# Editing a nanobody against ketosteroid isomerase

Target, ketosteroid isomerase from Pseudomonadota: MTSDEQLIRRLYDGFNQRDMEGVLVALADDVAWANGMEGTHIHGRDAVREYWTYQWSVIDPSVEPLSFAQSDDGSTIVEVHQIVRDLQGQVLLDEVIHHAFVVQGGRVQRFDIVGPSELKNVSY

Starting nanobody: EVQLVESGGGLVQAGGFLRLSCELRGSTASLYMMAWFRQAPGKEREFVAGMQSSTAYAEFVKGRFTISRDNAKSTVYLQMSSLKPEDTAIYFCARGPLGARITDPSSYRYWGRGTQVTVSS

The two are predicted to dock like this:
């Protein structure tokens, strides 16, 4: 297990536990983070804090990493089981998706949600 | 930039069928819901069908319309059957954040330009 994989596993664990500040310190100050609800990227820890504060006020996501792979460009590709509930516990989404992380200097510099065509460039 | 591109509208006889398509472009989102709305001349935009983990339908289309998606093509479909003249409208594809009210037009951030469906008697 690489140091990047360990960092990403801790990030998912902290996210699932709603440990906002613990997760934010794993991010670069100028992180580029894919907003999964809007389909845009947001920039910086403050923007990510605002996004997760809103997200957790309207849905209850749970994200479990299933597998890790390296892309040729140095990104870490994560196969993820995502279950999202409303605040009353009803399942809104249950699917397997892929995430891409760029880790630099022990911090996440970029996070993307990866489509099927982009996976063709991934070494498994 | 997020774009929704509808296609598949047209002129069809009553009792016929159409399949509308909505291609999602420029999106990396995974936490969204999709819906079809329609608007006839002089009427308000009304909910037709929507989906997140499960599907929802307006009562006036139950049993006749089916919403579905193909993730590999980033496309959402509306399969319309047993079409009636009353189904004549511009049909809009819409996307909004997961967890909002699926039947409420104000829940939706992105809208297509619409595709005309005309059902002749």
């Amino acid at each position: 297990m690489t140091s990047d994989e360990q960092l990403i596993r801790r990030l998912y664990d902290g996210f699932n536990q709603r440990d906002m500040e613990g997760v934010l310190v794993a991010l670069a100050d100028d992180v580029a983070w894919a907003n999964g609800m809007e389909g845009t990227h947001i920039h910086g820890r403050d923007a990510v804090r605002e996004y997760w504060t809103y997200q957790w006020s309207v849905i209850d996501p749970s994200v479990e990493p299933l597998s890790f792979a390296q892309s040729d460009d140095g990104s870490t590709i994560v196969e993820v089981h995502q279950i999202v509930r409303d605040l009353q516990g009803q399942v809104l989404l249950d699917e397997v998706i892929h995430h891409a992380f760029v880790v630099q200097g022990g911090r996440v510099q970029r996070f993307d949600i990866v489509g099927p065509s982009e996976l063709k460039n991934v070494s498994y | 930039e997020v774009q929704l591109v509808e296609s598949g509208g047209g002129l069809v006889q009553a009792g016929g069928f159409l399949r509308l398509s909505c291609e999602l472009r420029g999106s990396t989102a995974s936490l969204y819901m999709m819906a079809w709305f329609r608007q006839a001349p002089g009427k308000e935009r009304e909910f037709v069908a929507g989906m997140q983990s499960s599907t929802a339908y307006a009562e006036f289309v139950k049993g006749r319309f089916t919403i579905s998606r193909d993730n590999a093509k980033s496309t959402v479909y509306l399969q319309m059957s047993s079409l009636k003249p009353e189904d004549t409208a511009i049909y809009f594809c819409a996307r909004g954040p997961l967890g909002a009210r699926i039947t409420d037009p104000s829940s939706y951030r992105y809208w297509g330009r619409g595709t005309q469906v005309t059902v002749s008697s």

The site spans the target's Gly36–Glu38 loop and a hydrophobic patch of Val84, Leu92 and Leu93. Numbering is sequential along each chain, and residues belong to the nanobody unless identified as the target's. All structures and outcomes here are predictions, with no binding measurements behind them.

## Variant 1

Problem: How do p.Gly26Arg in CDR1 and p.Arg109Lys in CDR3 affect the starting design?

Solution: The variant is far inferior by the score. Gly26 has no steady contact, while Arg109 forms a salt bridge with target Glu38. Lysine keeps that charge, yet no reliable pose emerges, leaving the cause unclear.

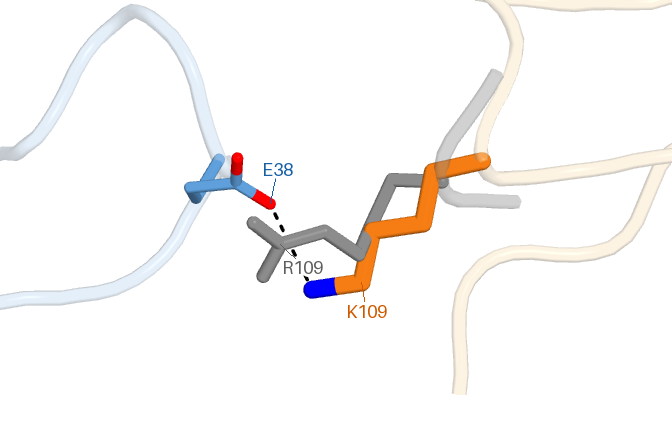
The edit p.Arg109Lys beside target Glu38, with the old side chain gray, the new orange and the target blue. Only one of the repeated predictions is pictured each time, with dashes for its possible hydrogen bonds; the text counts only contacts that most of the models share.

## Variant 2

Problem: What do p.Ser53Pro in CDR2 and p.Leu98Asp in CDR3 do?

Solution: They come out far behind the start, with no dependable placement. Proline could disrupt Ser53's backbone hydrogen bond to target Leu92. Aspartate brings a probably unwelcome charge where Leu98 rests against the hydrophobic patch.

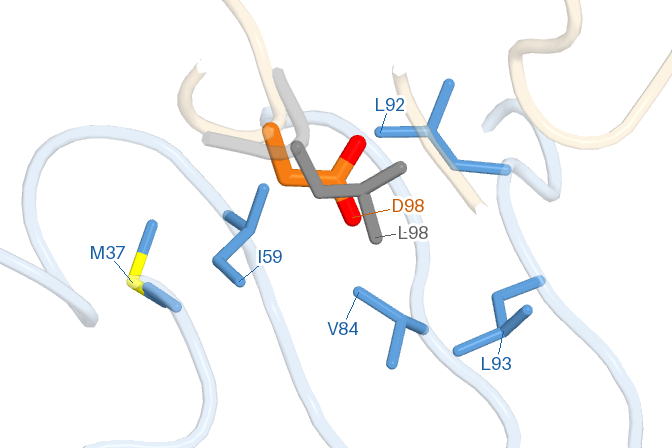
The edit p.Leu98Asp, overlaid on the earlier pose, near target Val84, Leu92 and Leu93.

## Variant 3

Problem: How does p.Ala29Gly in CDR1 fare with p.Ser53Ala?

Solution: The pair comes out ahead in the prediction and becomes the current lead. Ala53 trades serine's side-chain hydrogen bonds for packing against target Val91 and Leu92, keeping the backbone bond. Residue 29 still only grazes the surface. Ser30 gains a hydrogen bond to target Gln82 and Gln52 meets target Leu92, while Arg95 loses its bond to target Glu38.

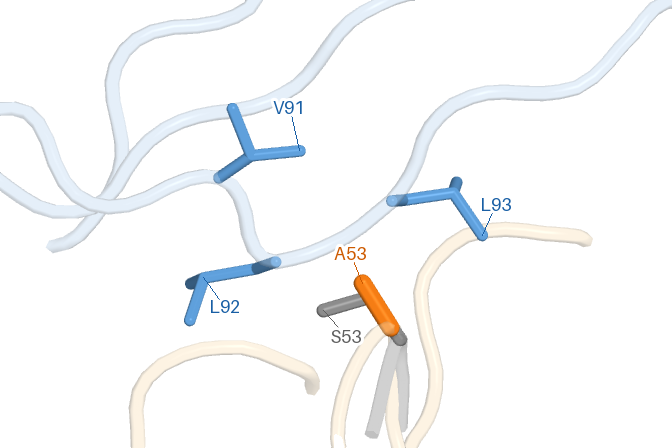
The edit p.Ser53Ala beside target Val91, Leu92 and Leu93.

## Variant 4

Problem: What follows from p.Ser54Lys in CDR2 and p.Pro97Ala in CDR3?

Solution: This variant falls far behind the current lead, its pose uncertain. Ser54 has no steady partner, whereas Pro97 lies against target Met37, so losing the rigid ring is one plausible cause.

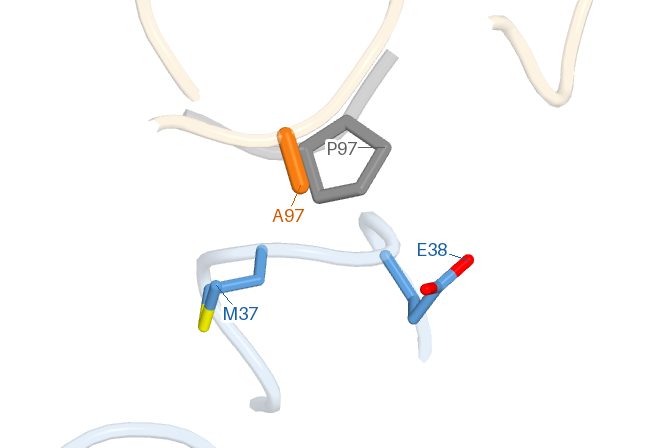
The edit p.Pro97Ala, overlaid on the earlier pose, near target Met37 and Glu38.

## Variant 5

Problem: How does CDR3 respond to p.Leu98Tyr and p.Gly99Ala?

Solution: By the score, the result is greatly inferior, and no convincing complex is predicted. Tyrosine may crowd the patch that leucine covers. Gly99 only brushes the target, but alanine could restrict the loop.

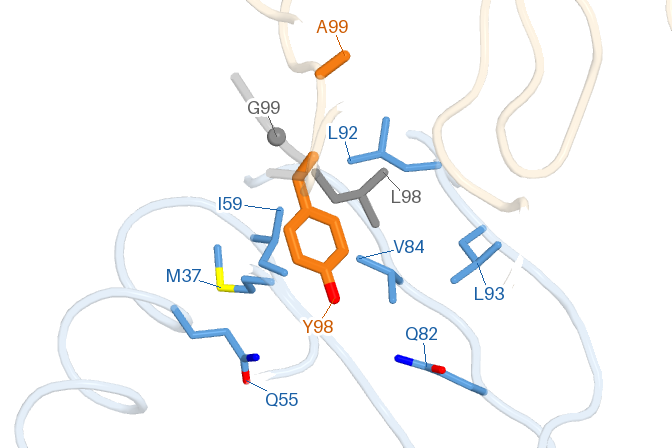
The edits p.Leu98Tyr and p.Gly99Ala near target Ile59, Val84, Leu92 and Leu93.

## Variant 6

Problem: What about p.Ser30Met in CDR1 with p.Arg95Gln in CDR3?

Solution: The prediction puts them behind. Met30 packs against target Ile97 and Ile113 but lacks Ser30's hydrogen bonds to target Gly36 and Gln82. Residue 95 loses its faint contacts. A new bond from Asn71 to target Glu95 apparently cannot compensate.

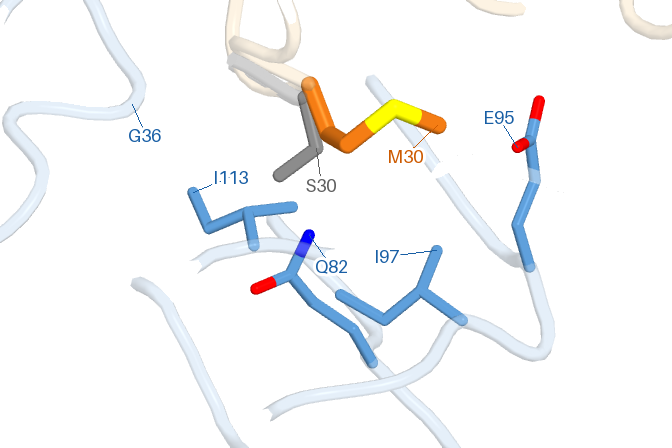
The edit p.Ser30Met among target Gly36, Gln82, Ile97 and Ile113.

## Variant 7

Problem: Where do p.Thr28Trp in CDR1 and p.Ala53Gly leave the design?

Solution: It is superior by the score, and both edits carry forward. Tryptophan lies against target Gly39, which threonine only skims; broad rings can suit glycine's exposed backbone. Gly53 keeps its backbone bond but loses alanine's packing, and Ser30 loses its bond to target Gly36. Neither edit is tested alone.

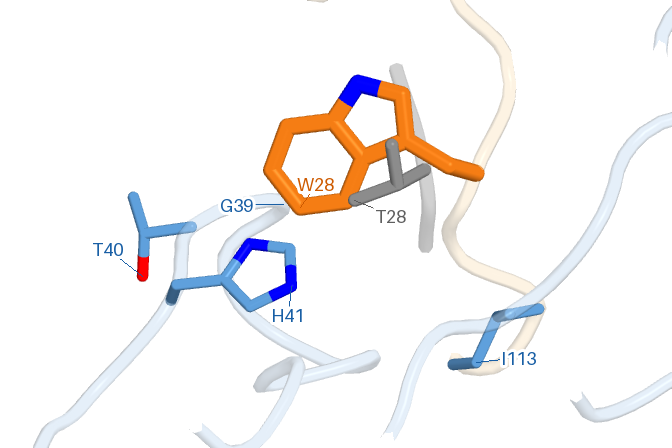
The edit p.Thr28Trp near target Gly39, Thr40, His41 and Ile113.

## Variant 8

Problem: What happens with p.Ser30Ala and p.Ser54Asn?

Solution: The variant is about level with the current lead, which stays. Ala30 keeps contact with target Ile97 but loses the hydrogen bond to target Gln82. Asn54 gains one to target Gln90, possibly offsetting that.

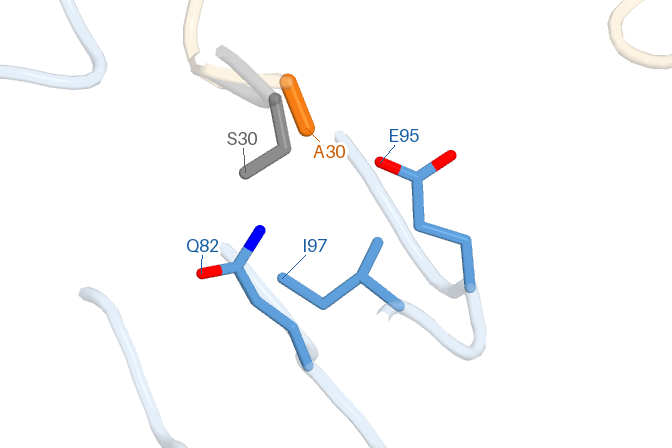
The edit p.Ser30Ala beside target Gln82, Glu95 and Ile97.

## Variant 9

Problem: And p.Ser30Ala with p.Gln52Asn in CDR2?

Solution: The prediction is essentially unchanged, and neither edit is kept. Residue 30 exchanges its contacts with target Gln82 and Ile97 for packing against target Ile113. The shorter Asn52 scarcely reaches target Leu92.

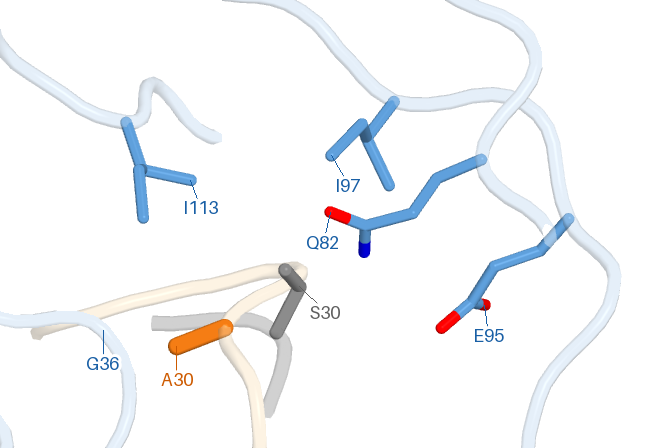
The edit p.Ser30Ala near target Gln82, Ile97 and Ile113.

## Variant 10

Problem: How do p.Ser30Thr and p.Leu31Gly in CDR1 compare?

Solution: They come out far behind, without a trustworthy pose. Leu31 nestles against target Gly36 and Met37, bonding backbone to backbone with the former. Glycine removes that side chain and may loosen the loop, though threonine's branching could also interfere.

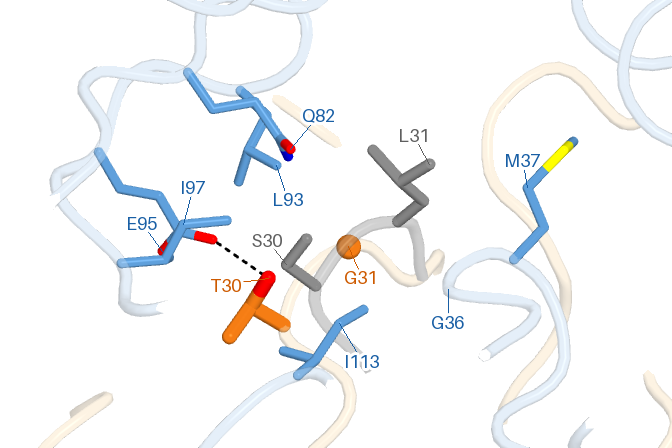
The edits p.Ser30Thr and p.Leu31Gly near target Gly36, Met37, Gln82 and Ile97.

## Variant 11

Problem: What is the effect of p.Gly29Asn and p.Gly99Ser?

Solution: The pair is inferior by the score. Residue 29 remains peripheral, Ser99 gains packing against target Val58, Leu31 reaches target Val84, and Ser30 regains its bond to target Gly36. These gains do not explain the decline.

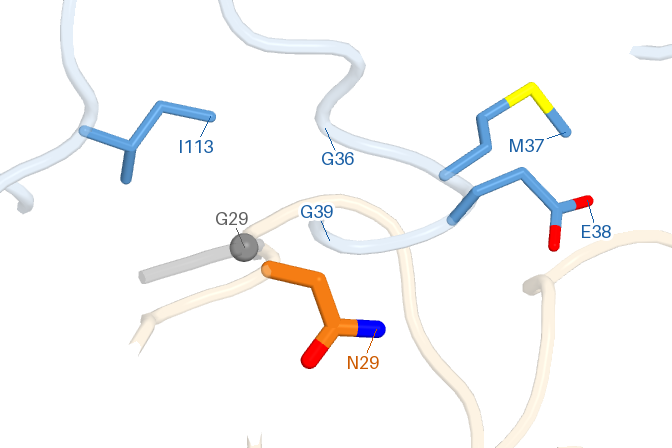
The edit p.Gly29Asn beside target Gly36, Met37, Glu38 and Gly39.

## Variant 12

Problem: What comes of p.Gly29Ile with p.Pro97Asp?

Solution: The variant lands far behind and cannot be placed reliably. Aspartate substitutes a charge for the ring resting on target Met37 and might repel target Glu38. Isoleucine adds bulk where glycine makes only glancing contact.

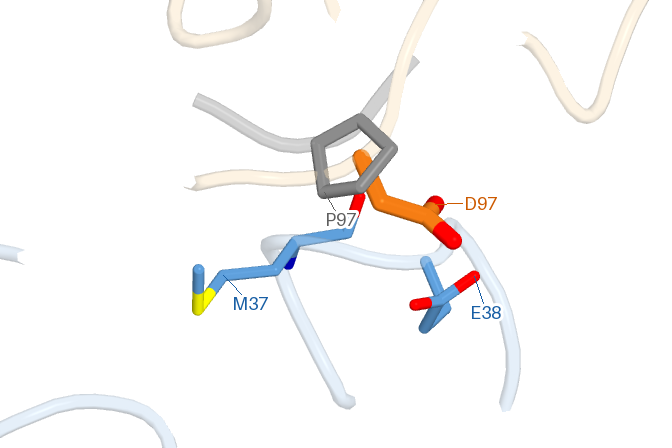
The edit p.Pro97Asp, overlaid on the earlier pose, beside target Met37 and Glu38.

## Variant 13

Problem: How do p.Gln52Asn and p.Gly53Ala fare together?

Solution: They come out ahead, and both enter the current lead. Residue 52 still contacts target Leu92, Ala53 restores packing against target Val91 and Leu92, and Ser30 recovers its backbone bond to target Gly36. Alanine's methyl plausibly suits these nonpolar neighbours, though its contribution is not isolated.

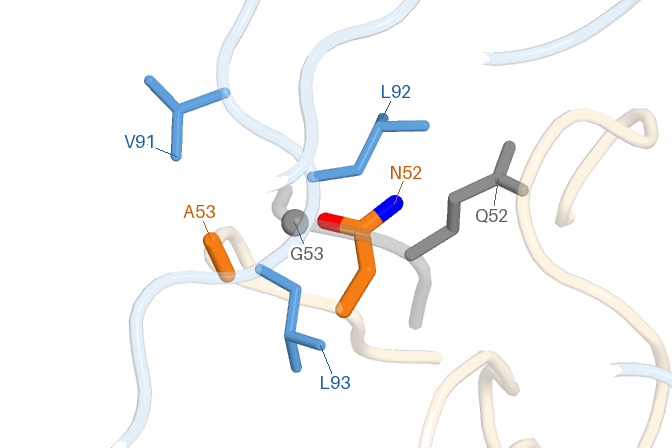
The edits p.Gln52Asn and p.Gly53Ala beside target Val91, Leu92 and Leu93.

## Variant 14

Problem: What do p.Asn52Leu and p.Arg109Tyr change?

Solution: The design becomes far inferior by the score. Tyr109 still touches target Glu38 but, being uncharged, forms no salt bridge. Leu52 hardly meets target Leu92, and Ser30 loses its bond to target Gly36. Any of these losses could matter.

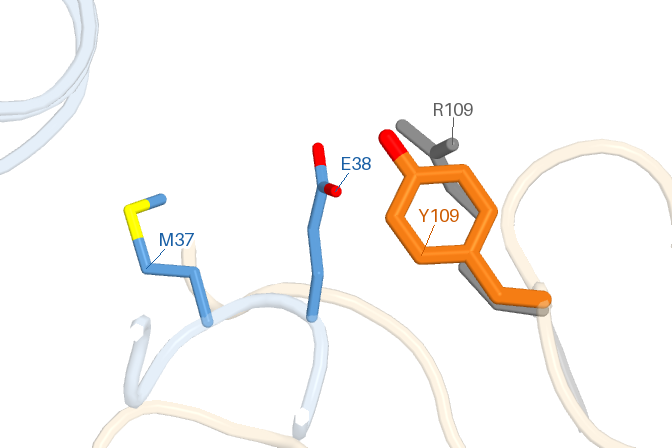
The edit p.Arg109Tyr beside target Met37 and Glu38.

## Variant 15

Problem: How does CDR1 respond to p.Leu31Lys and p.Tyr32Arg?

Solution: This variant comes out far behind, with no credible pose. Lysine puts a charge where leucine meets nonpolar target Met37. Arginine adds another where Tyr32 grazes target Gly36, and both may be costly to bury.

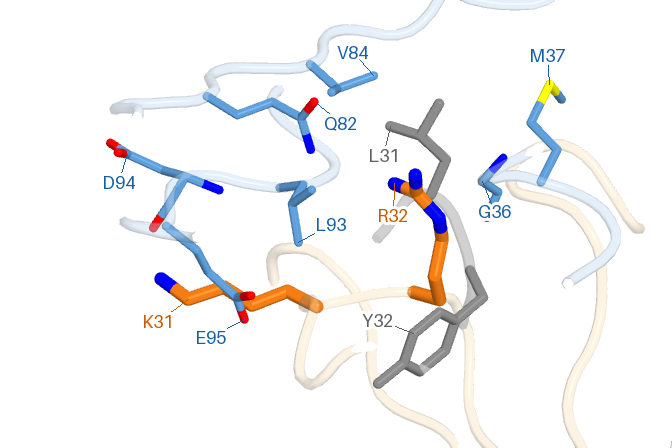
The edits p.Leu31Lys and p.Tyr32Arg, overlaid on the earlier pose, near target Gly36, Met37 and Val84.

## What this target wants

The best design is variant 13, far superior to the start by the score and confidently modelled. It carries p.Thr28Trp, p.Ala29Gly, p.Gln52Asn and p.Ser53Ala.

Final nanobody: EVQLVESGGGLVQAGGFLRLSCELRGSWGSLYMMAWFRQAPGKEREFVAGMNASTAYAEFVKGRFTISRDNAKSTVYLQMSSLKPEDTAIYFCARGPLGARITDPSSYRYWGRGTQVTVSS

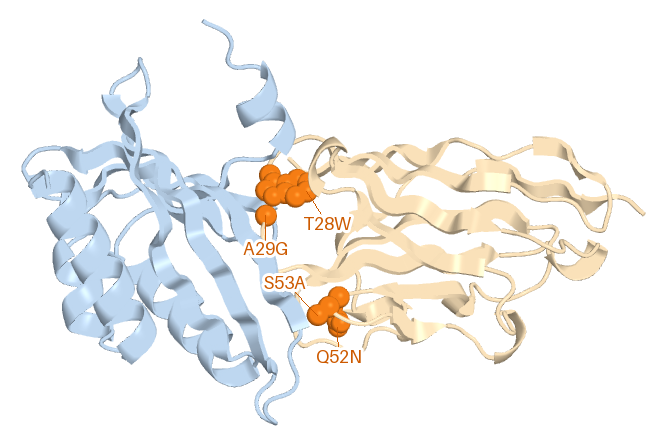
The final complex, target pale blue and nanobody pale orange, with side chains that differ from the start as orange spheres.

The predictions favor backbone hydrogen bonds from Ser30 and Leu31 to target Gly36, and from a small residue at 53 to target Leu92. They also favor nonpolar side chains: Leu31 and Pro97 against target Met37, and Leu98 on the hydrophobic patch. Arg109 and framework Arg69 supply salt bridges to target Glu38 and Glu95, respectively. Position 30 accepts serine or alanine.

Because edits come in pairs, individual blame is uncertain. Still, the predictions disfavor charges at 31, 97 or 98, glycine at 31, proline at 53, extra bulk at 98 and 99, and replacing Pro97 or Arg109.